Designing an antibody against a DUF5405 domain-containing protein

A methionine on a helix marks the middle of this site on the DUF5405 domain-containing protein, with hydrophobic and charged side chains around it. The binder is an antibody Fv. All structures and changes in binding described here are computed, not measured.

Target sequence: MKIDIGNYRIISDERQFIIQSIGYVTESKVTKKENIGKEKTKNLAYYTSFKNALKYLANKIVLDNDDIKIIMDKLNELERKIDNMEGKHYGRK

Starting design: VH: EVQLVQSGAEVKKPGSSVKVSCKASGGIFILRPISWVRQAPGQGLEWMGGILPINGTTNYAQKFQGRVTITADESTSTAYMELSSLRSEDTAVYYCARIYSEYGNFYIDSWGQGTLVTVSS VL: NFMLTQPHSVSESPGKTVTISCTRSSGSIGKNFIYWYQQRPGSAPTTVIYRNNERPSGVPDRFSGSIDSSSNSASLTISGLKTEDEADYYCQSAGNSITGLVFGGGTKLTVL

A model of the two together, with the target as the first chain:
Amino acid sequence: MKIDIGNYRIISDERQFIIQSIGYVTESKVTKKENIGKEKTKNLAYYTSFKNALKYLANKIVLDNDDIKIIMDKLNELERKIDNMEGKHYGRK
Amino acid sequence: EVQLVQSGAEVKKPGSSVKVSCKASGGIFILRPISWVRQAPGQGLEWMGGILPINGTTNYAQKFQGRVTITADESTSTAYMELSSLRSEDTAVYYCARIYSEYGNFYIDSWGQGTLVTVSS
Amino acid sequence: NFMLTQPHSVSESPGKTVTISCTRSSGSIGKNFIYWYQQRPGSAPTTVIYRNNERPSGVPDRFSGSIDSSSNSASLTISGLKTEDEADYYCQSAGNSITGLVFGGGTKLTVL
């Protein structure tokens, strides 16, 4: 499964749920020019339950934003994306 | 489909407190704000306050500041409203309500059935 | 800080059209969406209009909403009035705080 919200992603494998930050390769002294603009991810947290992974992501949304309207809009977007995936029976254990 | 089921009616004496529960089923409890709205007999709807369950952030209407406490228990998907120092004018039906946010606007997409609190000696 | 003002009551005959106003005291009516709730006696309110003029599934098309910038007000219009429309109606807008709601004072609709 895969859910994107702002700069964050929840993915799953057969054992766990992983919270990632999403970024893009920018120009630097060590960056090959052909890689600029490519998506890169960083693993932030690992959970065996979807509930705990979701709580981590929702809390990141709250902590990363100063505007309560943005926070609430993102939390509603997250809920909508989860509801859509429930109709597809994503593989949580 | 989300349902909000509230605790039963209560009769209270002046000066006491009441704590009304609101159990949510369906949806994802921690992602949705819960508001409390009351309605005195023959009167309009009055917003009391609300909570964002993920972090427990609360806001209260000025009229109720200092007398109302709103909490949430994510393990049971239940929100609570406690109103202290009850007076006869606190006699009302108390509703919990689930808030939907879109583009910085808020509205109620689900109402509890209401809890009548009667304050009398 | 603002208020929403509604007439206390309105009445009209079956089959006719009624309009319930909702006037904002400060700031533009268009700053926030207006939502409308219907409440029958003994029941919790239900939504009949969201986002100024949109109907939820199951709400008859004789219910409509509008915004008037010149009078700084919103309106709920019910055409083809039926006795079952007899209820209290509330407009609502977002307040300035998280979860904050501003309700109009409510309007009792009587169908004669």

Numbering runs sequentially along each chain, without an antibody numbering scheme. Binder residues are labelled VH or VL, and unlabelled ones belong to the target.

At the start, that methionine, M72, touches VH P33, VH F106 and VL I98. VH I28 and VH L31 cover a hydrophobic patch of L54, L78 and I82, while VH R32 and VH R98 form salt bridges with E79. CDR-H3 hydrogen-bonds to D73, N76 and R80. Each round mutates the working design, the best so far, and is judged against it.

Q: What happens with VH I30->W in CDR-H1 and VH Y103->T in CDR-H3?

A: The variant is less likely to bind, by the model, and is dropped. VH I30 rests against K55, and VH Y103 has a backbone hydrogen bond with D73. The variant cannot be placed reliably, so crowding by the large tryptophan is only a guess.

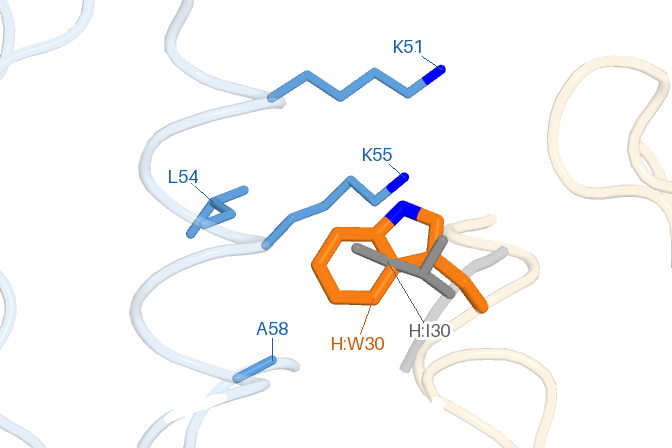
VH I30->W beside K51, L54, K55 and A58, with the old side chain gray, the new one orange and target residues blue. The close-ups each come from a single predicted structure, whose polar contacts are dashed; the description keeps to bonds found in a majority of the models.

Q: How about VH I28->M in CDR-H1 with VH G104->K in CDR-H3?

A: The model rates binding less likely, so the starting design stays. VH I28 lies against L54 and I82, and VH G104 bonds to D73 through its backbone. The new contacts are uncertain, but lysine may need room that glycine does not, or flexible methionine may fit the patch less well.

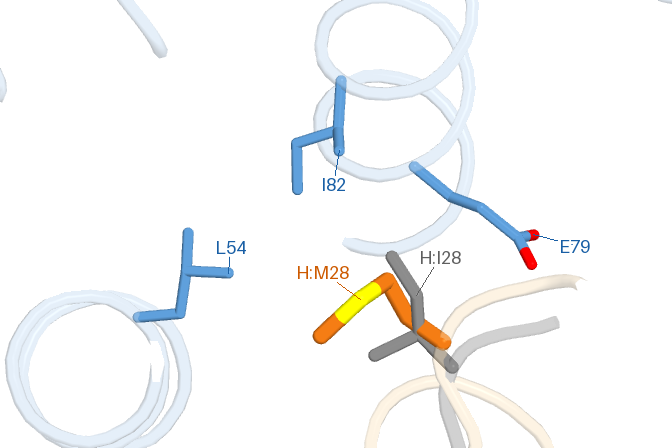
VH I28->M with L54, E79 and I82.

Q: What do the adjacent CDR-H2 mutations VH I54->Y and VH N55->R do?

A: They make binding far less likely, by the model, and neither is kept. VH I54 sits on the small A58, while VH N55 just grazes V62. No dependable arrangement emerges for the variant, perhaps because this hydrophobic surface lies too close for such large side chains.

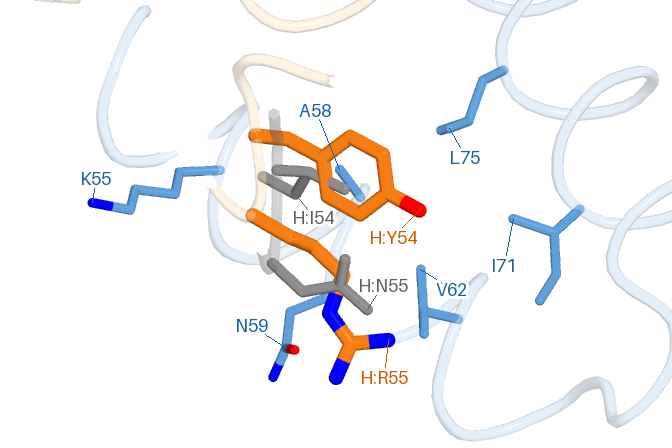
VH I54->Y and VH N55->R among K55, A58, N59, V62, I71 and L75.

Q: What follows from VH G27->D in CDR-H1 and VH R98->H in CDR-H3?

A: Binding is predicted to be less likely, and the pair is discarded. The glycine only brushes E79, whereas the aspartate meets K51. The histidine loses arginine's salt bridge to E79, and VH I28 leaves L54 and touches E79. Histidine is shorter and mostly neutral, and the lost charge pairing may outweigh the new contacts.

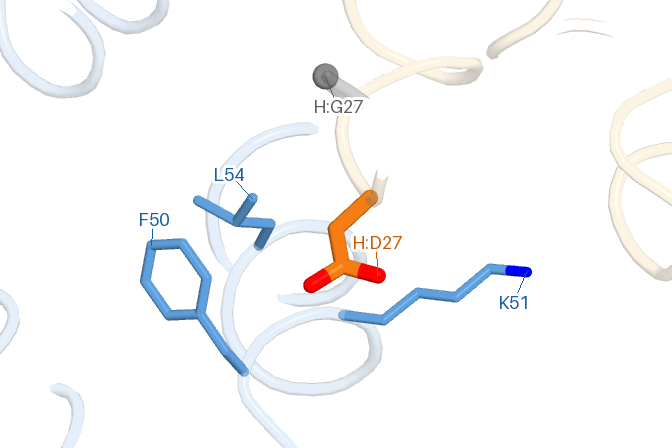
VH G27->D near F50, K51 and L54, with the old binder overlaid on the new pose.

Q: How does VH Y103->R in CDR-H3 fare with VL I98->V in CDR-L3?

A: This variant is more likely to bind, by the model, and becomes the working design. The arginine retains the backbone bond to D73, while the valine gives up I68 and M72 and scarcely reaches K69. These contacts do not explain the gain, though positive charge near acidic D73 may help.

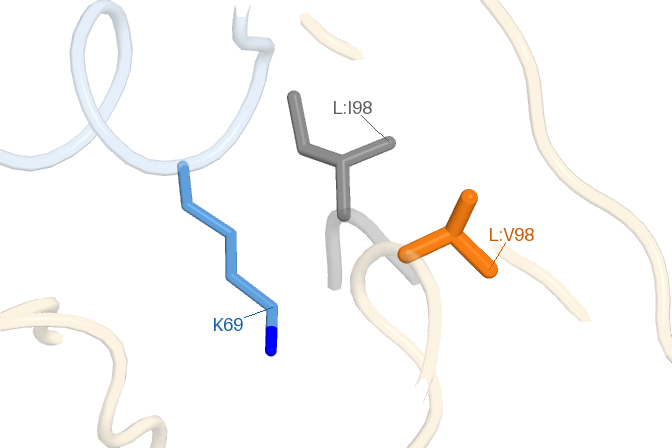
VL I98->V beside K69, with the old binder overlaid on the new pose.

Q: What about VH S101->R in CDR-H3 with VL R51->I in CDR-L2?

A: By the model, binding becomes far less likely, so both are rejected. VH S101 touches M72, hydrogen-bonds to D73 and makes a backbone bond with N76, whereas VL R51 has no lasting contact. The variant's placement is unresolved, but arginine plausibly overfills the serine's space.

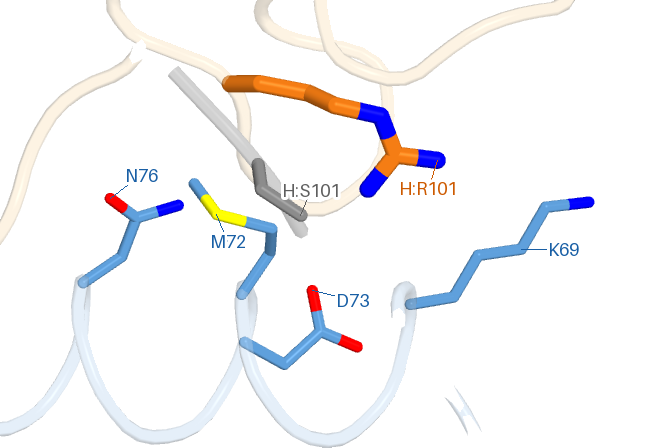
VH S101->R with K69, M72, D73 and N76.

Q: What is the effect of VH N55->A in CDR-H2 and VH D109->Q in CDR-H3?

A: The modelled chance of binding falls, and the working design stands. Alanine settles against V62, which asparagine only skims, and VH T57 gains I68. VH position 109 has no steady target contact before or after. The added packing leaves the decline unexplained, though removing a charge might affect the loop's shape.

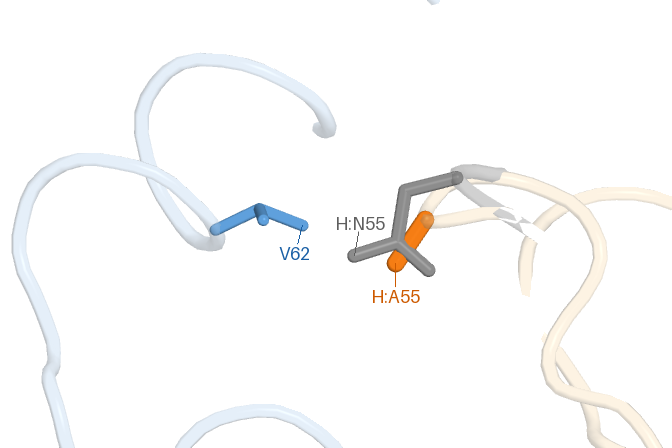
VH N55->A beside V62.

Q: What if VH S101->R is paired with the framework mutation VL Y50->P?

A: This variant is far less likely to bind, by the model, and is set aside. It has no trustworthy bound structure. VL Y50 holds no stable target contact here, although proline could distort its strand. As in round 6, suspicion falls on replacing the serine that engages M72, D73 and N76.

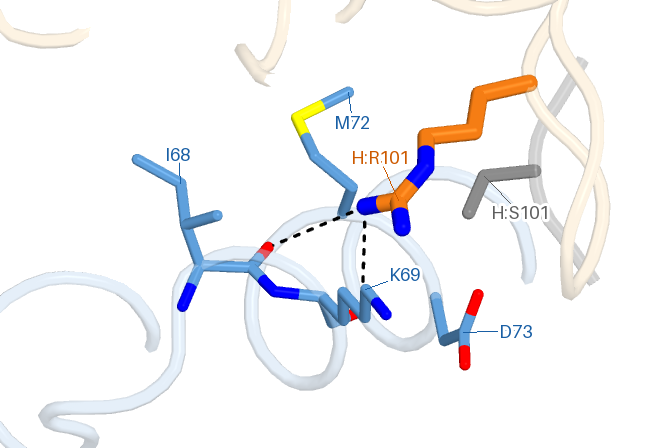
VH S101->R with I68, K69, M72 and D73.

Q: How do VH I28->H and VH L31->V, both in CDR-H1, turn out?

A: The model finds binding far less likely, and neither carries forward. In the working design both residues touch L54 and E79, with VH I28 also on I82 and VH L31 on L78. The new contacts cannot be established, but a polar histidine and a shorter valine probably cover this hydrophobic patch poorly.

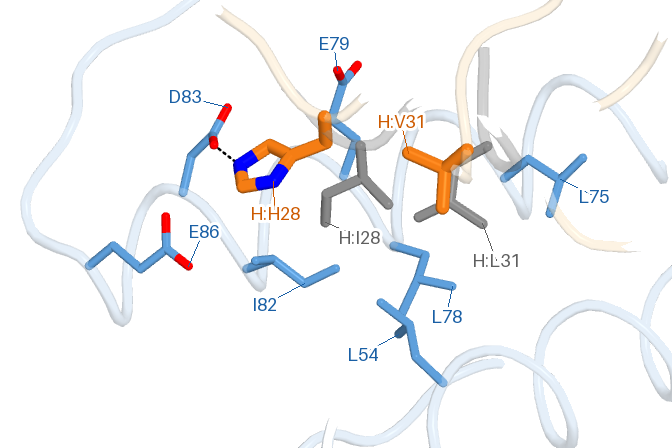
VH I28->H and VH L31->V among L54, L75, L78, E79 and I82.

Q: What comes of VH R32->K in CDR-H1 with VH D109->E in CDR-H3?

A: Binding is less likely, by the model, so the pair is dropped. Lysine keeps arginine's packing and salt bridge with E79, and neither acid at VH position 109 engages the target steadily. The contacts offer no explanation, but preserving charge evidently does not guarantee the same prediction.

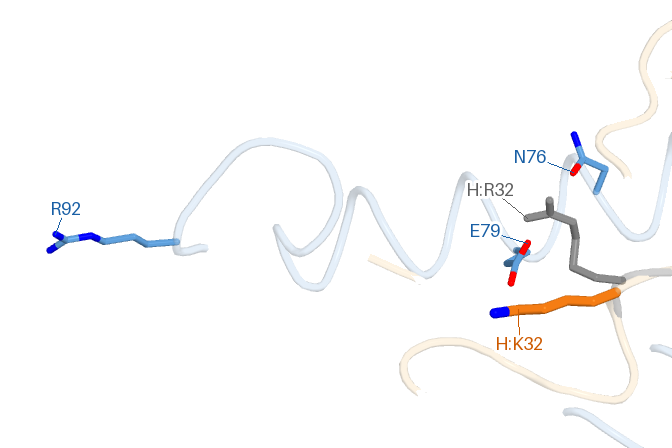
VH R32->K with N76, E79 and R92.

Q: And VH P33->A in CDR-H1 with VH G104->S in CDR-H3?

A: Together they make binding more likely, by the model, and both enter the working design. Alanine keeps proline's contact with M72. Serine retains the backbone bond to D73, adds a side-chain hydrogen bond to it and touches K69. Elsewhere, VH L31 gains a backbone bond to N76 as VH I28 loses one to E79. The hydroxyl is a plausible contributor, though neither mutation is tested alone.

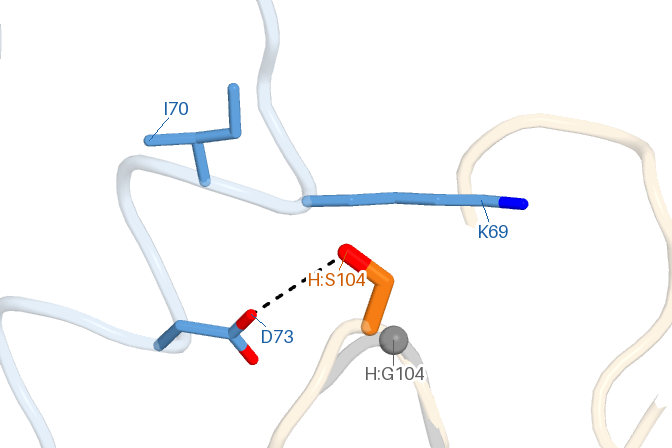
VH G104->S with K69, I70 and D73.

Q: What happens with VH N55->S in CDR-H2 and VH Y107->E in CDR-H3?

A: The predicted likelihood of binding rises, and both are carried forward. Serine keeps the V62 contact that asparagine makes by this stage. Glutamate forms a salt bridge with R92 in the target's tail, where tyrosine has no steady partner. VH L52 also gains I68 and M72, and VH T57 gains I68, so both charge pairing and closer CDR-H2 packing may contribute.

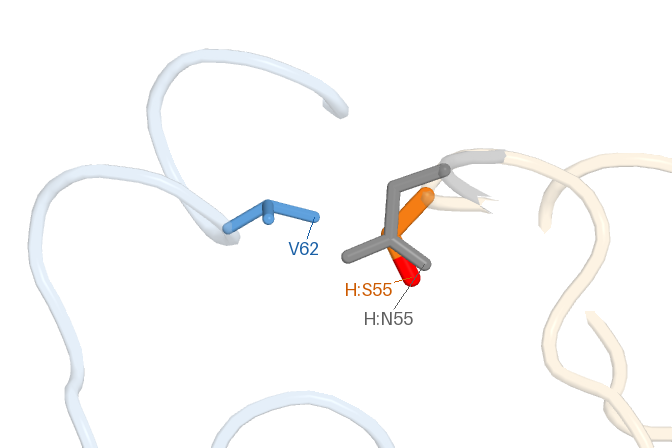
VH N55->S beside V62.

Q: How about VH S104->D in CDR-H3 with VL Y50->A in the framework?

A: The result is less likely to bind, by the model, and is not kept. Aspartate loses serine's bonds to D73 and only grazes K69, while VH S101 and VH E102 also lose bonds to D73, suggesting repulsion between the acids. VL Y50 now rests on R92 and bonds to the K93 backbone, and alanine does neither, so either mutation could be responsible.

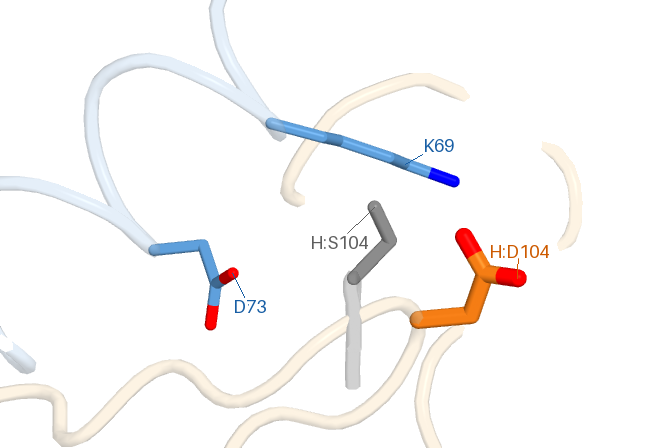
VH S104->D with K69 and D73.

Q: What do VH Y100->F and VH F106->V do in CDR-H3?

A: They lower the modelled chance of binding and are discarded. Lacking the hydroxyl, VH F100 loses the hydrogen bond and packing with R80, keeping N76 and touching R92. VH V106 loses the ring's contacts with K69 and M72, presumably for lack of reach. VL V98 picks up M72, apparently without making up the difference.

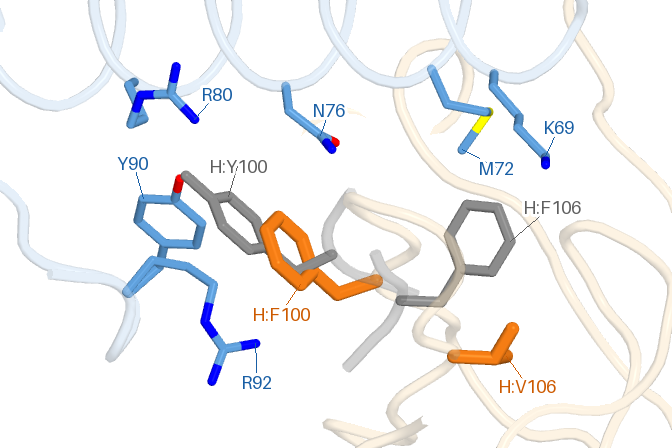
VH Y100->F and VH F106->V among K69, M72, N76, R80, Y90 and R92.

Q: Where do VH L31->M in CDR-H1 and VH S101->I in CDR-H3 lead?

A: Binding is far less likely, by the model, and the working design is unchanged. Methionine keeps L75 and L78 but loses L54, E79 and the backbone bond to N76. Isoleucine keeps M72 and N76 but has no hydroxyl for D73. The binder shifts, and neighbouring CDR-H1 residues lose packing, suggesting that shape matters here as well as hydrophobicity.

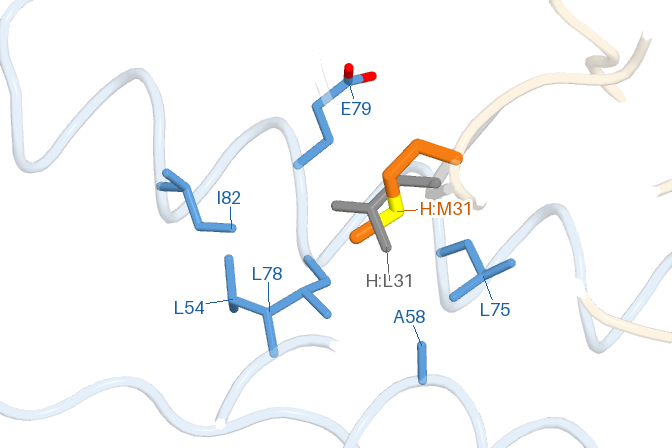
VH L31->M among L54, A58, L75, L78, E79 and I82.

Q: What about VH E102->R in CDR-H3 with the reversal VL V98->I in CDR-L3?

A: The model judges this variant less likely to bind, so it is passed over. Arginine keeps the backbone bond to D73 but lies against the similarly charged R80. Valine and isoleucine both touch I68, while other VL contacts with G91, R92 and K93 disappear. Repulsion from R80 is a reasonable suspect.

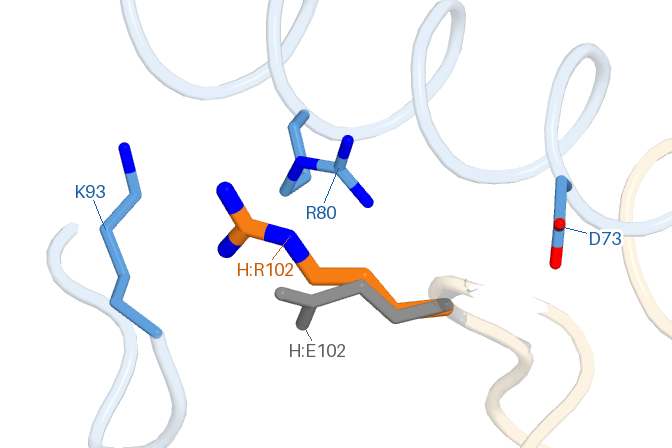
VH E102->R with D73, R80 and K93.

Q: How does VH S101->R fare alongside VH R103->K in the same loop?

A: The pair is far less likely to bind, by the model, and is rejected. Lysine preserves the backbone bond to D73. VH R101 keeps M72 and N76, but loses serine's bond to D73 and puts positive charge beside K69, while CDR-H1 loses contacts with L54, M72 and N76. Both charge and bulk probably count against it.

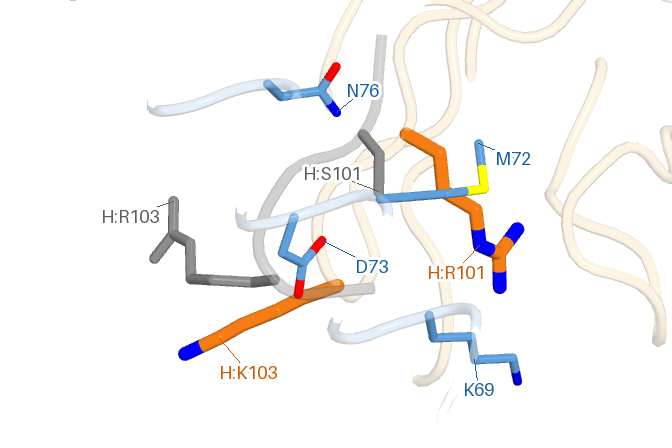
VH S101->R and VH R103->K with K69, M72, D73 and N76.

Q: What follows from VH L52->R in CDR-H2 and VH S101->G in CDR-H3?

A: Predicted binding is far less likely, and neither is kept. VH L52 lies against I68, M72 and L75, an unpromising place for a charge, and glycine lacks the hydroxyl that serine offers D73. With no credible placement for the variant, either explanation remains an inference.

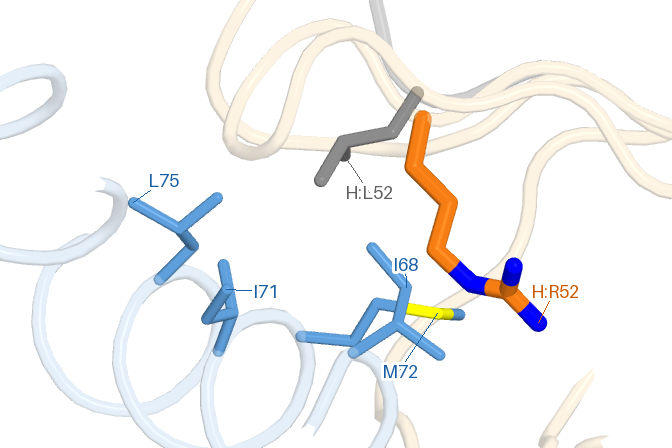
VH L52->R near I68, I71, M72 and L75, overlaid on the earlier design's pose.

The best design is the one from round 12, which is far more likely to bind than the start, by the model, and has a confidently predicted interface. It carries VH P33->A, VH N55->S, VH Y103->R, VH G104->S, VH Y107->E and VL I98->V.

Final design: VH: EVQLVQSGAEVKKPGSSVKVSCKASGGIFILRAISWVRQAPGQGLEWMGGILPISGTTNYAQKFQGRVTITADESTSTAYMELSSLRSEDTAVYYCARIYSERSNFEIDSWGQGTLVTVSS VL: NFMLTQPHSVSESPGKTVTISCTRSSGSIGKNFIYWYQQRPGSAPTTVIYRNNERPSGVPDRFSGSIDSSSNSASLTISGLKTEDEADYYCQSAGNSVTGLVFGGGTKLTVL

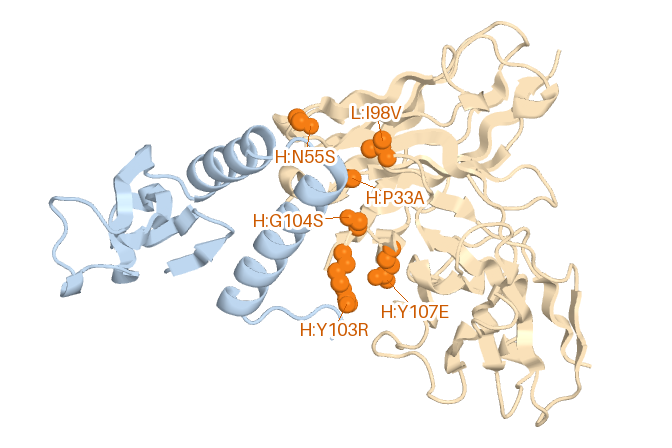
The final complex, with the target pale blue, the binder pale orange and side chains that differ from the start as orange spheres.

Because the mutations come in pairs, advice on single positions is tentative. The predictions favor branched hydrophobic side chains along the helices: VH I28 and VH L31 on the patch of L54, L78 and I82, VH L52 on I68, M72 and L75, and VH I54 on A58 and V62. Around M72, they favor the ring of VH F106 and accept a small alanine at VH position 33.

For the polar residues, they favor serines at VH positions 101 and 104 to bond with D73, and the hydroxyl of VH Y100 for R80. Opposite charges complete the interface, with VH R32 and VH R98 facing E79, and VH E107 facing R92, which VL Y50 also touches.

The predictions argue against large replacements near A58 and V62, polar or charged groups on the hydrophobic patches, an acidic side chain directed at D73, and positive charge against K69 or R80. Most consistently, they favor keeping VH S101, since every variant that replaces it, whether with a larger or a smaller residue, is far less likely to bind, by the model.